The starting design was an antibody Fv modelled against two helices and the loop between them on PTS sugar transporter subunit IIA from Alcaligenaceae.

Target sequence: MVRVVLVMHQPLGSAFAHCAGHVLGCEPDIVLMDITPADSPEDKVIQLQAILAEAPATLVLTDIFGATPFNIARKAVEATQAQGARAELVTGTNLCMIIKALTGPRDNLQELVELVRASGAKGIVSACCTT

Starting design: VH: EVKLEESGGGLVQPGGSMKLSCAASGFTFKYNEMDWVRQSPEKGLEWVAEIDDVVFGYAIHYAESVKGRFTVSRDDSKSSVYLQMNSLRAEDTGIYYCSGAYNFYWGQGTLVTVSA VL: QVVLTQSPGIMSASPGEKVTITCSASSSLDSVYWFQQKPGTSPKLWIYSTSRLASGVPARFRGSGSGTSYSLTISRMEAEDAATYYCQQHSTYPITFGGGTKLEIK

Structure prediction before any mutation:
Amino acid sequence: MVRVVLVMHQPLGSAFAHCAGHVLGCEPDIVLMDITPADSPEDKVIQLQAILAEAPATLVLTDIFGATPFNIARKAVEATQAQGARAELVTGTNLCMIIKALTGPRDNLQELVELVRASGAKGIVSACCTT
Amino acid sequence: EVKLEESGGGLVQPGGSMKLSCAASGFTFKYNEMDWVRQSPEKGLEWVAEIDDVVFGYAIHYAESVKGRFTVSRDDSKSSVYLQMNSLRAEDTGIYYCSGAYNFYWGQGTLVTVSA
Amino acid sequence: QVVLTQSPGIMSASPGEKVTITCSASSSLDSVYWFQQKPGTSPKLWIYSTSRLASGVPARFRGSGSGTSYSLTISRMEAEDAATYYCQQHSTYPITFGGGTKLEIK
């Protein structure tokens, strides 16, 4: 089963998990790593690698592309892939993506990644009024 | 293993009605959109209708060719999606597939023949 | 609506030949999906997100493209690759498919 990990600016990962639990009506199966300015990026990379090593496959979701949480996640995912383990990283996370990650095909990481990306894009709509 | 099974097809006269059903298993039905796609020799694959999941408010979309005549619905408690087809025309003849999860999953199809 | 035009409509290839099937879109897309269908069976997802192979798809298949131009390539045709291939977009409603390319083995 694909493990879902959120690596984001504090408190965003925790807030997303809370909201996902509300939508799903149960405790979401999510591992959280909220990142603060006080955190050592190198220590967080090591901690995240350990988390990724505990599962046969992991999907890591981050907020801003190119920000510190993304760079921590990218380094840990790349190191995990170099060891032959399955891990993927998707950025720009919204709640639709998290719900799909938890409810999608948890036995095929590559298919889950595409469905998560598609669900996220579907949730972004320029709606409503022209003034 | 994901499984989609369509039923309810058959022969019907022009102007008639028919309801298709699709029973799903092997994935979290409640949190996935479902589609109906039909196929005929003349038109190949043609998307017919989609009903989204609870996250997207069960939003519904139709192909222009069926709008006003077909109604898609779902019952999450039965993991089932339905297509009510009214005012059927000869051009509605084809194999109707149930599909889901952005067309990652497909059923085997059910034949609908609209003929006098 | 987005029109997908596949070319060629029908083609034959000998075993070992390189095969290229194209899909042209009437407006720019983020990606396309490809489906394989053999007679008497339902379509199967073959390539998703333009270039990613679905589970069980042989490595001789490749998807590529961007914008309005997409292709499916078989590096070395095999008999089992004879089928009809459809491209699809679902980035905008209505969801649309290409007209299909029937690939036959010589």

Binder residues are marked HC (heavy chain) or LC (light chain) and numbered sequentially along each chain, while unmarked residues belong to the target. Every structure and outcome here was computed, and none was measured.

HC Tyr31 rested against Leu24 and Thr103, HC Phe56 covered Cys96, Lys122 and Gly123, and HC Tyr102 and HC Phe104 met at Leu115. HC Glu50 and HC Asp52 formed salt bridges with Lys122, while the light chain gathered around Glu114.

The first candidate combined HC E50P, D53V and Y105N with LC Y48H, and was predicted to underperform the running best by a wide margin. No reliable binding arrangement emerged. Losing the HC Glu50 salt bridge and the hydrogen bond from LC Tyr48 to the Gln110 backbone may have contributed.

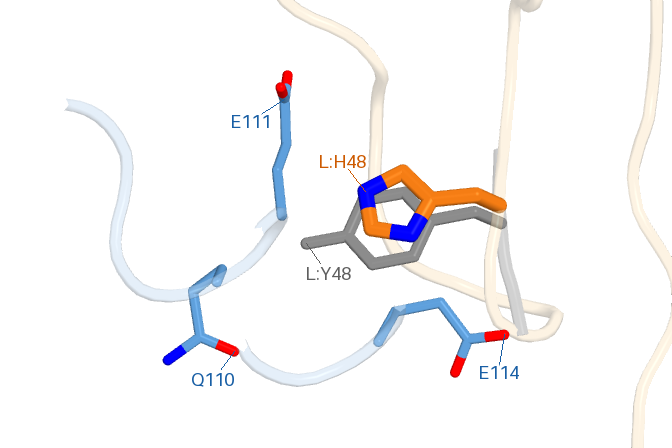
LC Y48H near Gln110, Glu111 and Glu114, with the old side chain gray, the new one orange and target residues blue. Each close-up shows one of several predicted models, with close polar atoms joined by dashes; only those that persist from model to model count as bonds in the text.

The predicted effect of HC T28D and A101P on binding was favorable, and both were kept. HC Ala101 had only grazed Leu115, whereas proline nestled against both Leu115 and Pro105. HC Asp28 stayed against Thr103, hydrogen bonding backbone to backbone, and HC Val2 and HC Phe27 also reached Pro105. A snugger fit around this target loop probably helped, though neither substitution was tested alone.

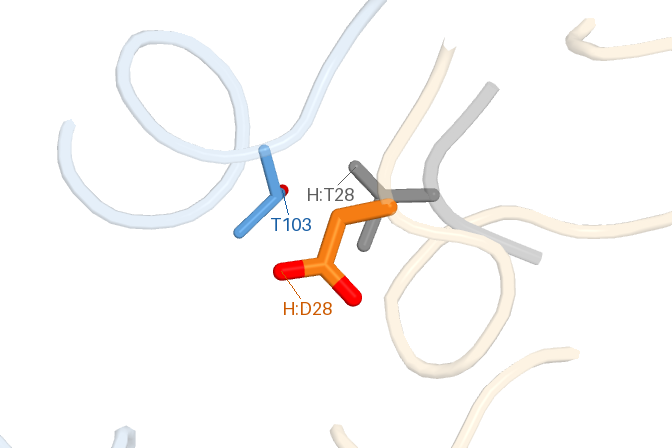
HC T28D beside target Thr103.

With HC F56H, the complex was expected to be about as stable as before, so phenylalanine stayed. Histidine kept Cys96 and Lys122 but traded Gly123 for Ser119, hydrogen bonding to its backbone. Either flat ring seemed to suit this patch.

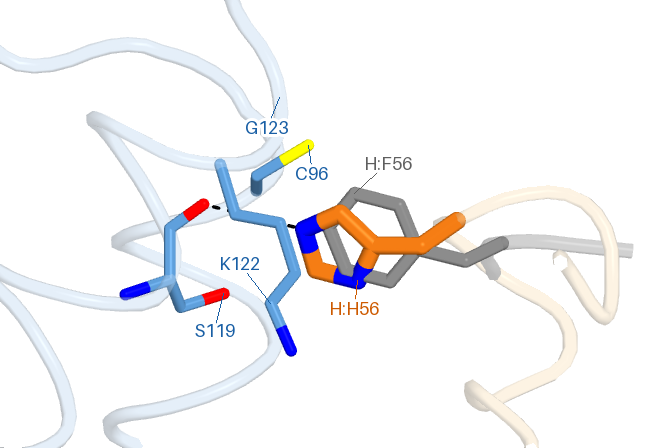
HC F56H among target Cys96, Ser119, Lys122 and Gly123.

The short version for HC F27G and Y31I with LC Y48F and S49L: likely much worse binding. The antibody could not be placed with confidence. The set removed rings that had met Pro105 and Leu24, along with the LC Tyr48 hydroxyl, and any of these could have mattered.

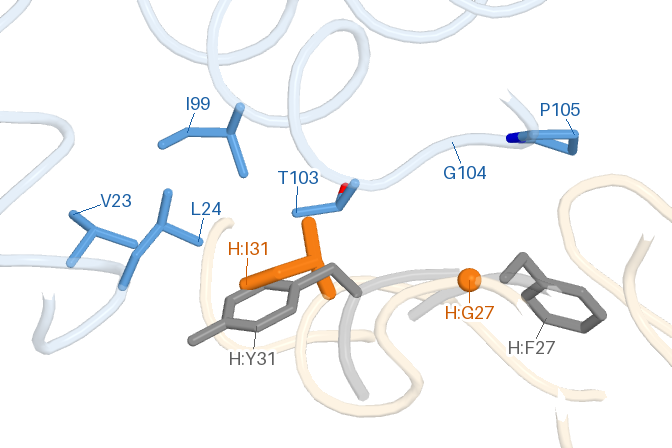
HC Y31I and F27G near target Leu24, Ile99, Thr103 and Pro105.

HC Y102R made the antibody bind better in the prediction, and it joined the running best. Arginine preserved tyrosine's contacts with Leu115 and Ala118 and added a salt bridge to Glu114. Its long hydrocarbon stem and positive tip apparently suited a nonpolar patch with an acidic edge, despite the nearby Arg117.

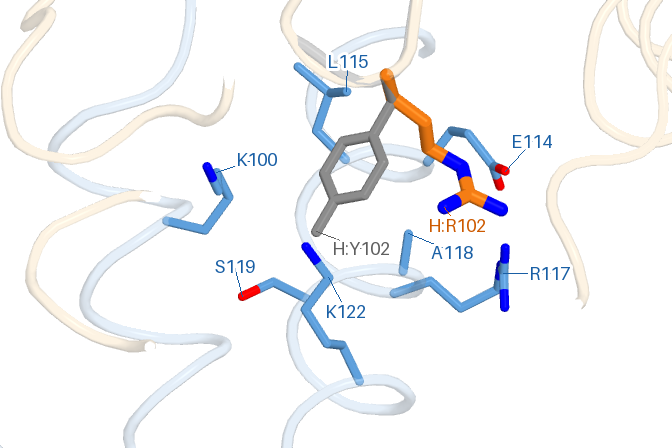
HC Y102R near target Glu114, Leu115, Arg117 and Ala118.

A candidate carrying HC F56K, R102G and F104A with LC Y33F was predicted to fall far short of the running best. HC Lys56 retained the old ring's contacts, but the glycine and alanine largely uncovered Leu115. Glu114 also lost its salt bridge and its hydrogen bond from LC Tyr33. Stripping contacts from this helix was the likely cost.

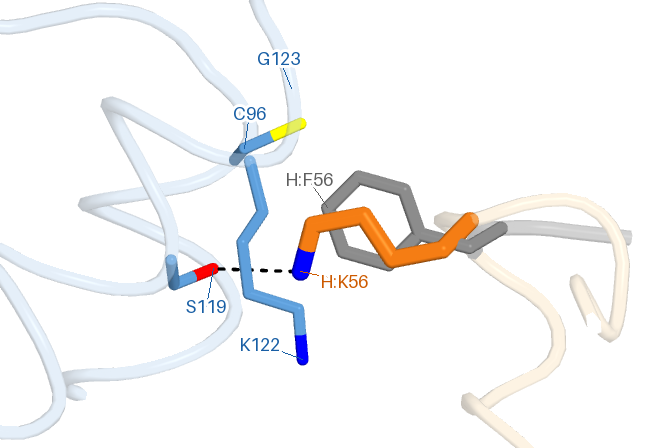
HC F56K among target Cys96, Ser119, Lys122 and Gly123.

The computed effect of HC D28T and E33K was strongly detrimental. The restored threonine still sat against Thr103, which pointed suspicion at the charge reversal. HC Glu33 had formed a salt bridge with Lys100, whereas lysine gave that up and put a positive charge near Lys122.

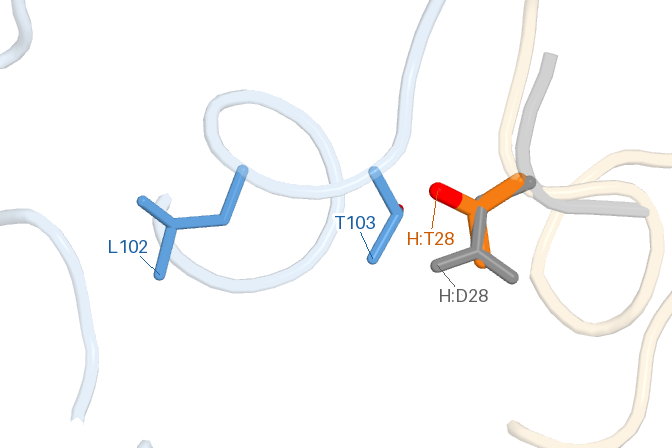
HC D28T beside target Leu102 and Thr103.

Given HC F27V, F56V and R102D plus LC Y93W, the modelled complex was far less stable. HC Val27 still reached Pro105, but HC Val56 lost hold of the Cys96 patch. HC Asp102 also placed a negative charge beside Glu114, plausibly turning attraction into repulsion.

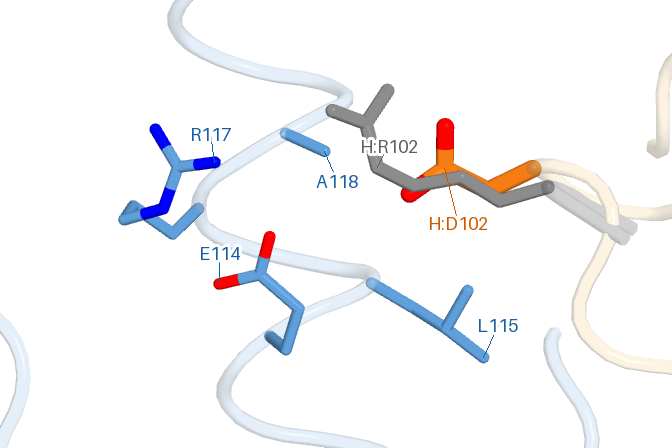
HC R102D near target Glu114, Leu115, Arg117 and Ala118.

For HC F27T, F56N and R102K with LC Y33R, the forecast was much weaker binding. Lysine conserved the charge at HC 102, but aromatic rings facing Pro105, Cys96 and Glu114 disappeared together. With no trustworthy structure, whether lysine could stand in for arginine remained open.

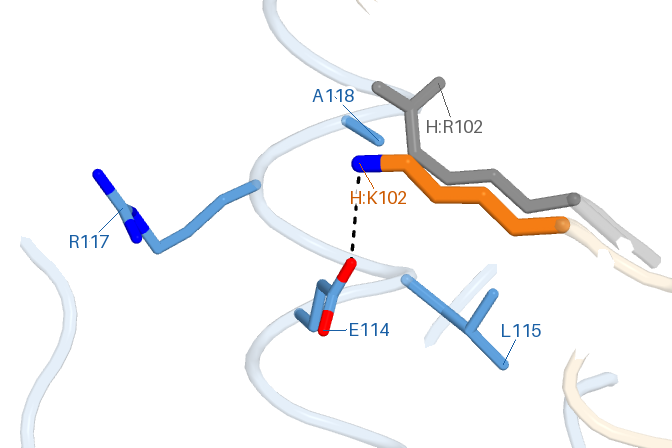
HC R102K near target Glu114, Leu115, Arg117 and Ala118.

HC Y31F, E33D and R102N with LC R52I made predicted binding worse. HC Phe31 kept tyrosine's contacts, but the shorter HC Asp33 no longer paired with Lys100, and neutral HC Asn102 lost Glu114 and Ala118. The missing salt bridges offered a likely explanation, suggesting that reach mattered as well as charge.

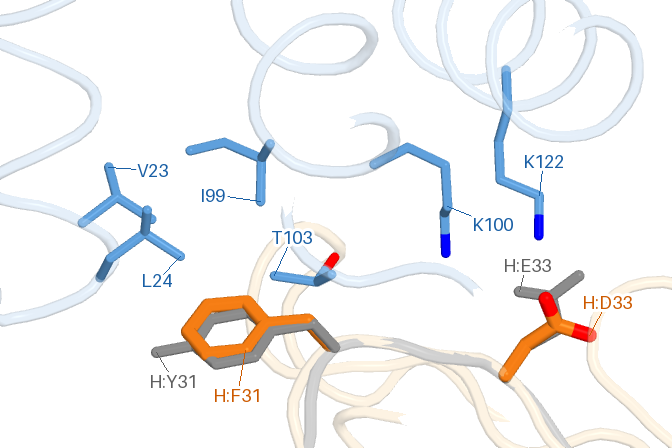
HC Y31F and E33D near target Leu24, Ile99, Lys100 and Lys122.

The candidate with HC Y31F and N103T plus LC Y48T and R52N was predicted to outperform the running best, and replaced it. HC Phe31 added Val23 to its nonpolar neighbors, while HC Thr103 made no lasting target contact. LC Thr48 gave up tyrosine's hydrogen bonds to the target backbone, but LC Asn52 and LC Ser49 now hydrogen bonded to Glu114, which lost its bonds to HC Arg102 and LC Tyr33. The exchange seemed worthwhile, although no single substitution could be credited.

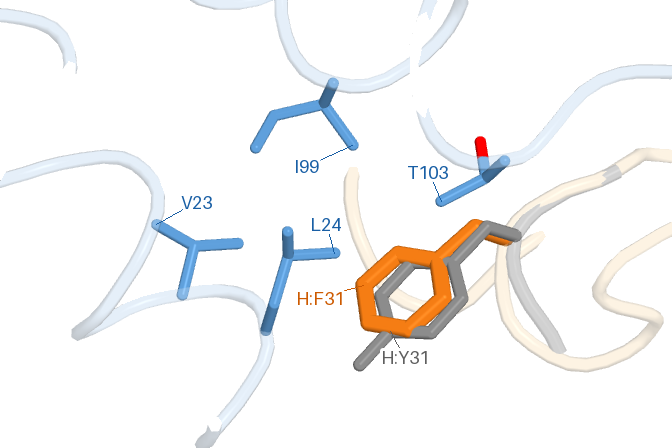
HC Y31F among target Val23, Leu24, Ile99 and Thr103.

The modelled effect of HC D28S, D53S and Y105I with LC Y93W was severely unfavorable. HC Asp53 had formed a salt bridge with Lys100 that serine could not replace, and HC Ser28 lost the backbone hydrogen bond to Thr103. HC Ile105 still met Pro105, but HC Val2 no longer did, suggesting a looser grip on the loop.

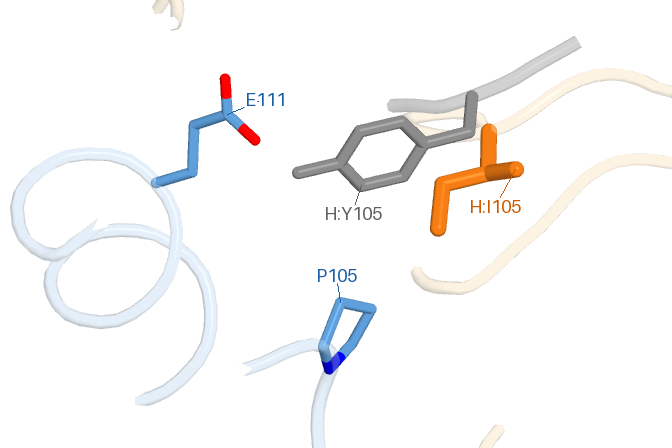
HC Y105I near target Pro105 and Glu111.

With HC F27D, R102M and Y105Q plus LC S49F, the complex was expected to be much less stable. Methionine preserved the contacts with Leu115 and Ala118, but polar HC Asp27 and HC Gln105 both let go of Pro105. LC Phe49 lay against Glu114 without serine's hydrogen bond. Uncovering Pro105 was probably part of the cost.

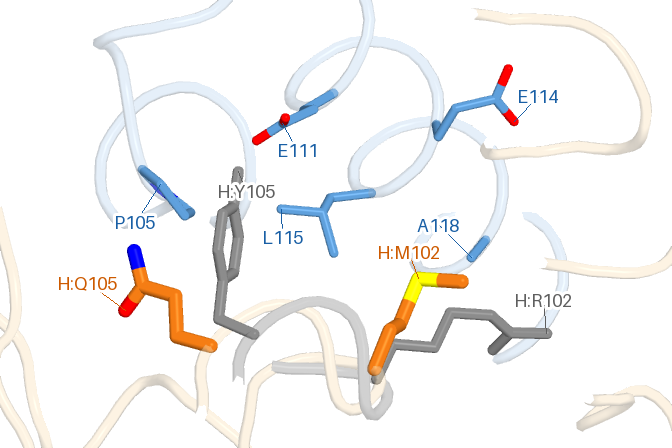
HC R102M and Y105Q near target Pro105, Glu114, Leu115 and Ala118.

The short version for HC G26A and R102I: likely far worse binding. Alanine, like glycine, only brushed Pro105, and isoleucine kept Leu115 and Ala118 while adding Ser119. These contacts did not explain the drop.

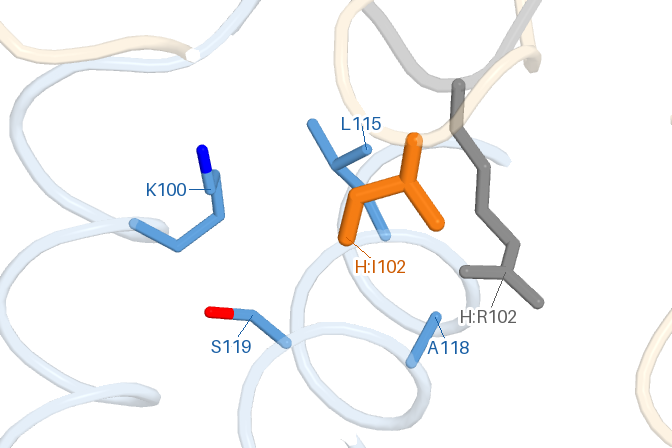
HC R102I near target Lys100, Leu115, Ala118 and Ser119.

HC N32P and F104Q with LC S49T and N52L made computed binding much worse. The antibody shifted on the target. HC Pro32 lacked asparagine's hydrogen bonds to Lys100 and Thr103, HC Gln104 lost Leu115, and both LC positions stopped hydrogen bonding to Glu114. New contacts from HC Val55 apparently could not compensate.

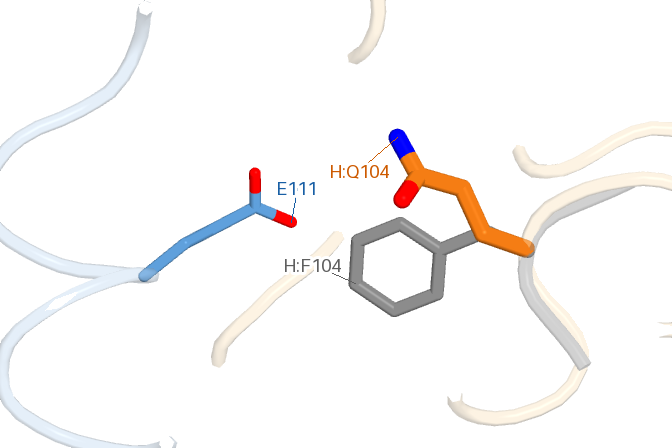
HC F104Q near target Glu111, with the old binder laid onto the new pose.

A candidate bearing HC G26R, D28N and F31T with LC S49G was predicted to trail the running best by a long way. The small HC Thr31 hydrogen bonded to Thr103 but no longer reached Val23 or Leu24. HC Asn28 lost its backbone bond, HC Phe27 left Pro105, and LC Gly49 and LC Asn52 made no hydrogen bonds to Glu114. The damage was probably shared among these sites.

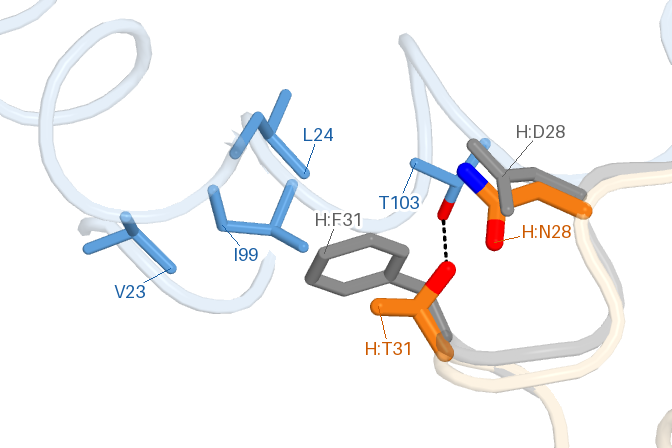
HC F31T and D28N near target Val23, Leu24, Ile99 and Thr103.

The overall best design carried HC T28D, Y31F, A101P, Y102R and N103T with LC Y48T and R52N. It was predicted to bind far better than the start, with a confidently modelled interface.

Final design: VH: EVKLEESGGGLVQPGGSMKLSCAASGFDFKFNEMDWVRQSPEKGLEWVAEIDDVVFGYAIHYAESVKGRFTVSRDDSKSSVYLQMNSLRAEDTGIYYCSGPRTFYWGQGTLVTVSA VL: QVVLTQSPGIMSASPGEKVTITCSASSSLDSVYWFQQKPGTSPKLWITSTSNLASGVPARFRGSGSGTSYSLTISRMEAEDAATYYCQQHSTYPITFGGGTKLEIK

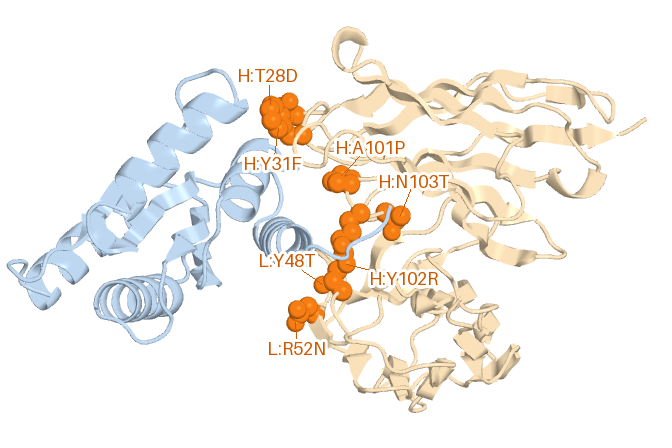
The whole final complex, with the target pale blue, the binder pale orange and side chains that differ from the start as orange spheres.

The predictions favored rings over the target's nonpolar patches: HC Phe27, HC Pro101 and HC Tyr105 around Pro105, HC Phe31 against Val23, Leu24 and Ile99, HC Phe104 on Leu115, and phenylalanine or histidine at HC 56 by Cys96. Arginine at HC 102, lying across Leu115 and Ala118, was the only gain isolated by a single substitution, so most other preferences were inferred from grouped changes.

Around those patches, the predictions favored matching polar partners: HC Glu33 and HC Asp53 for Lys100, HC Asp52 for Lys122, hydrogen bonds from HC Asp28 and HC Asn32 to Thr103, and small donors at LC 49 and LC 52 for Glu114. The changes to avoid were shrinking the heavy chain's contacting rings, removing, shortening or reversing the acids facing Lys100, and placing a negative charge beside Glu114.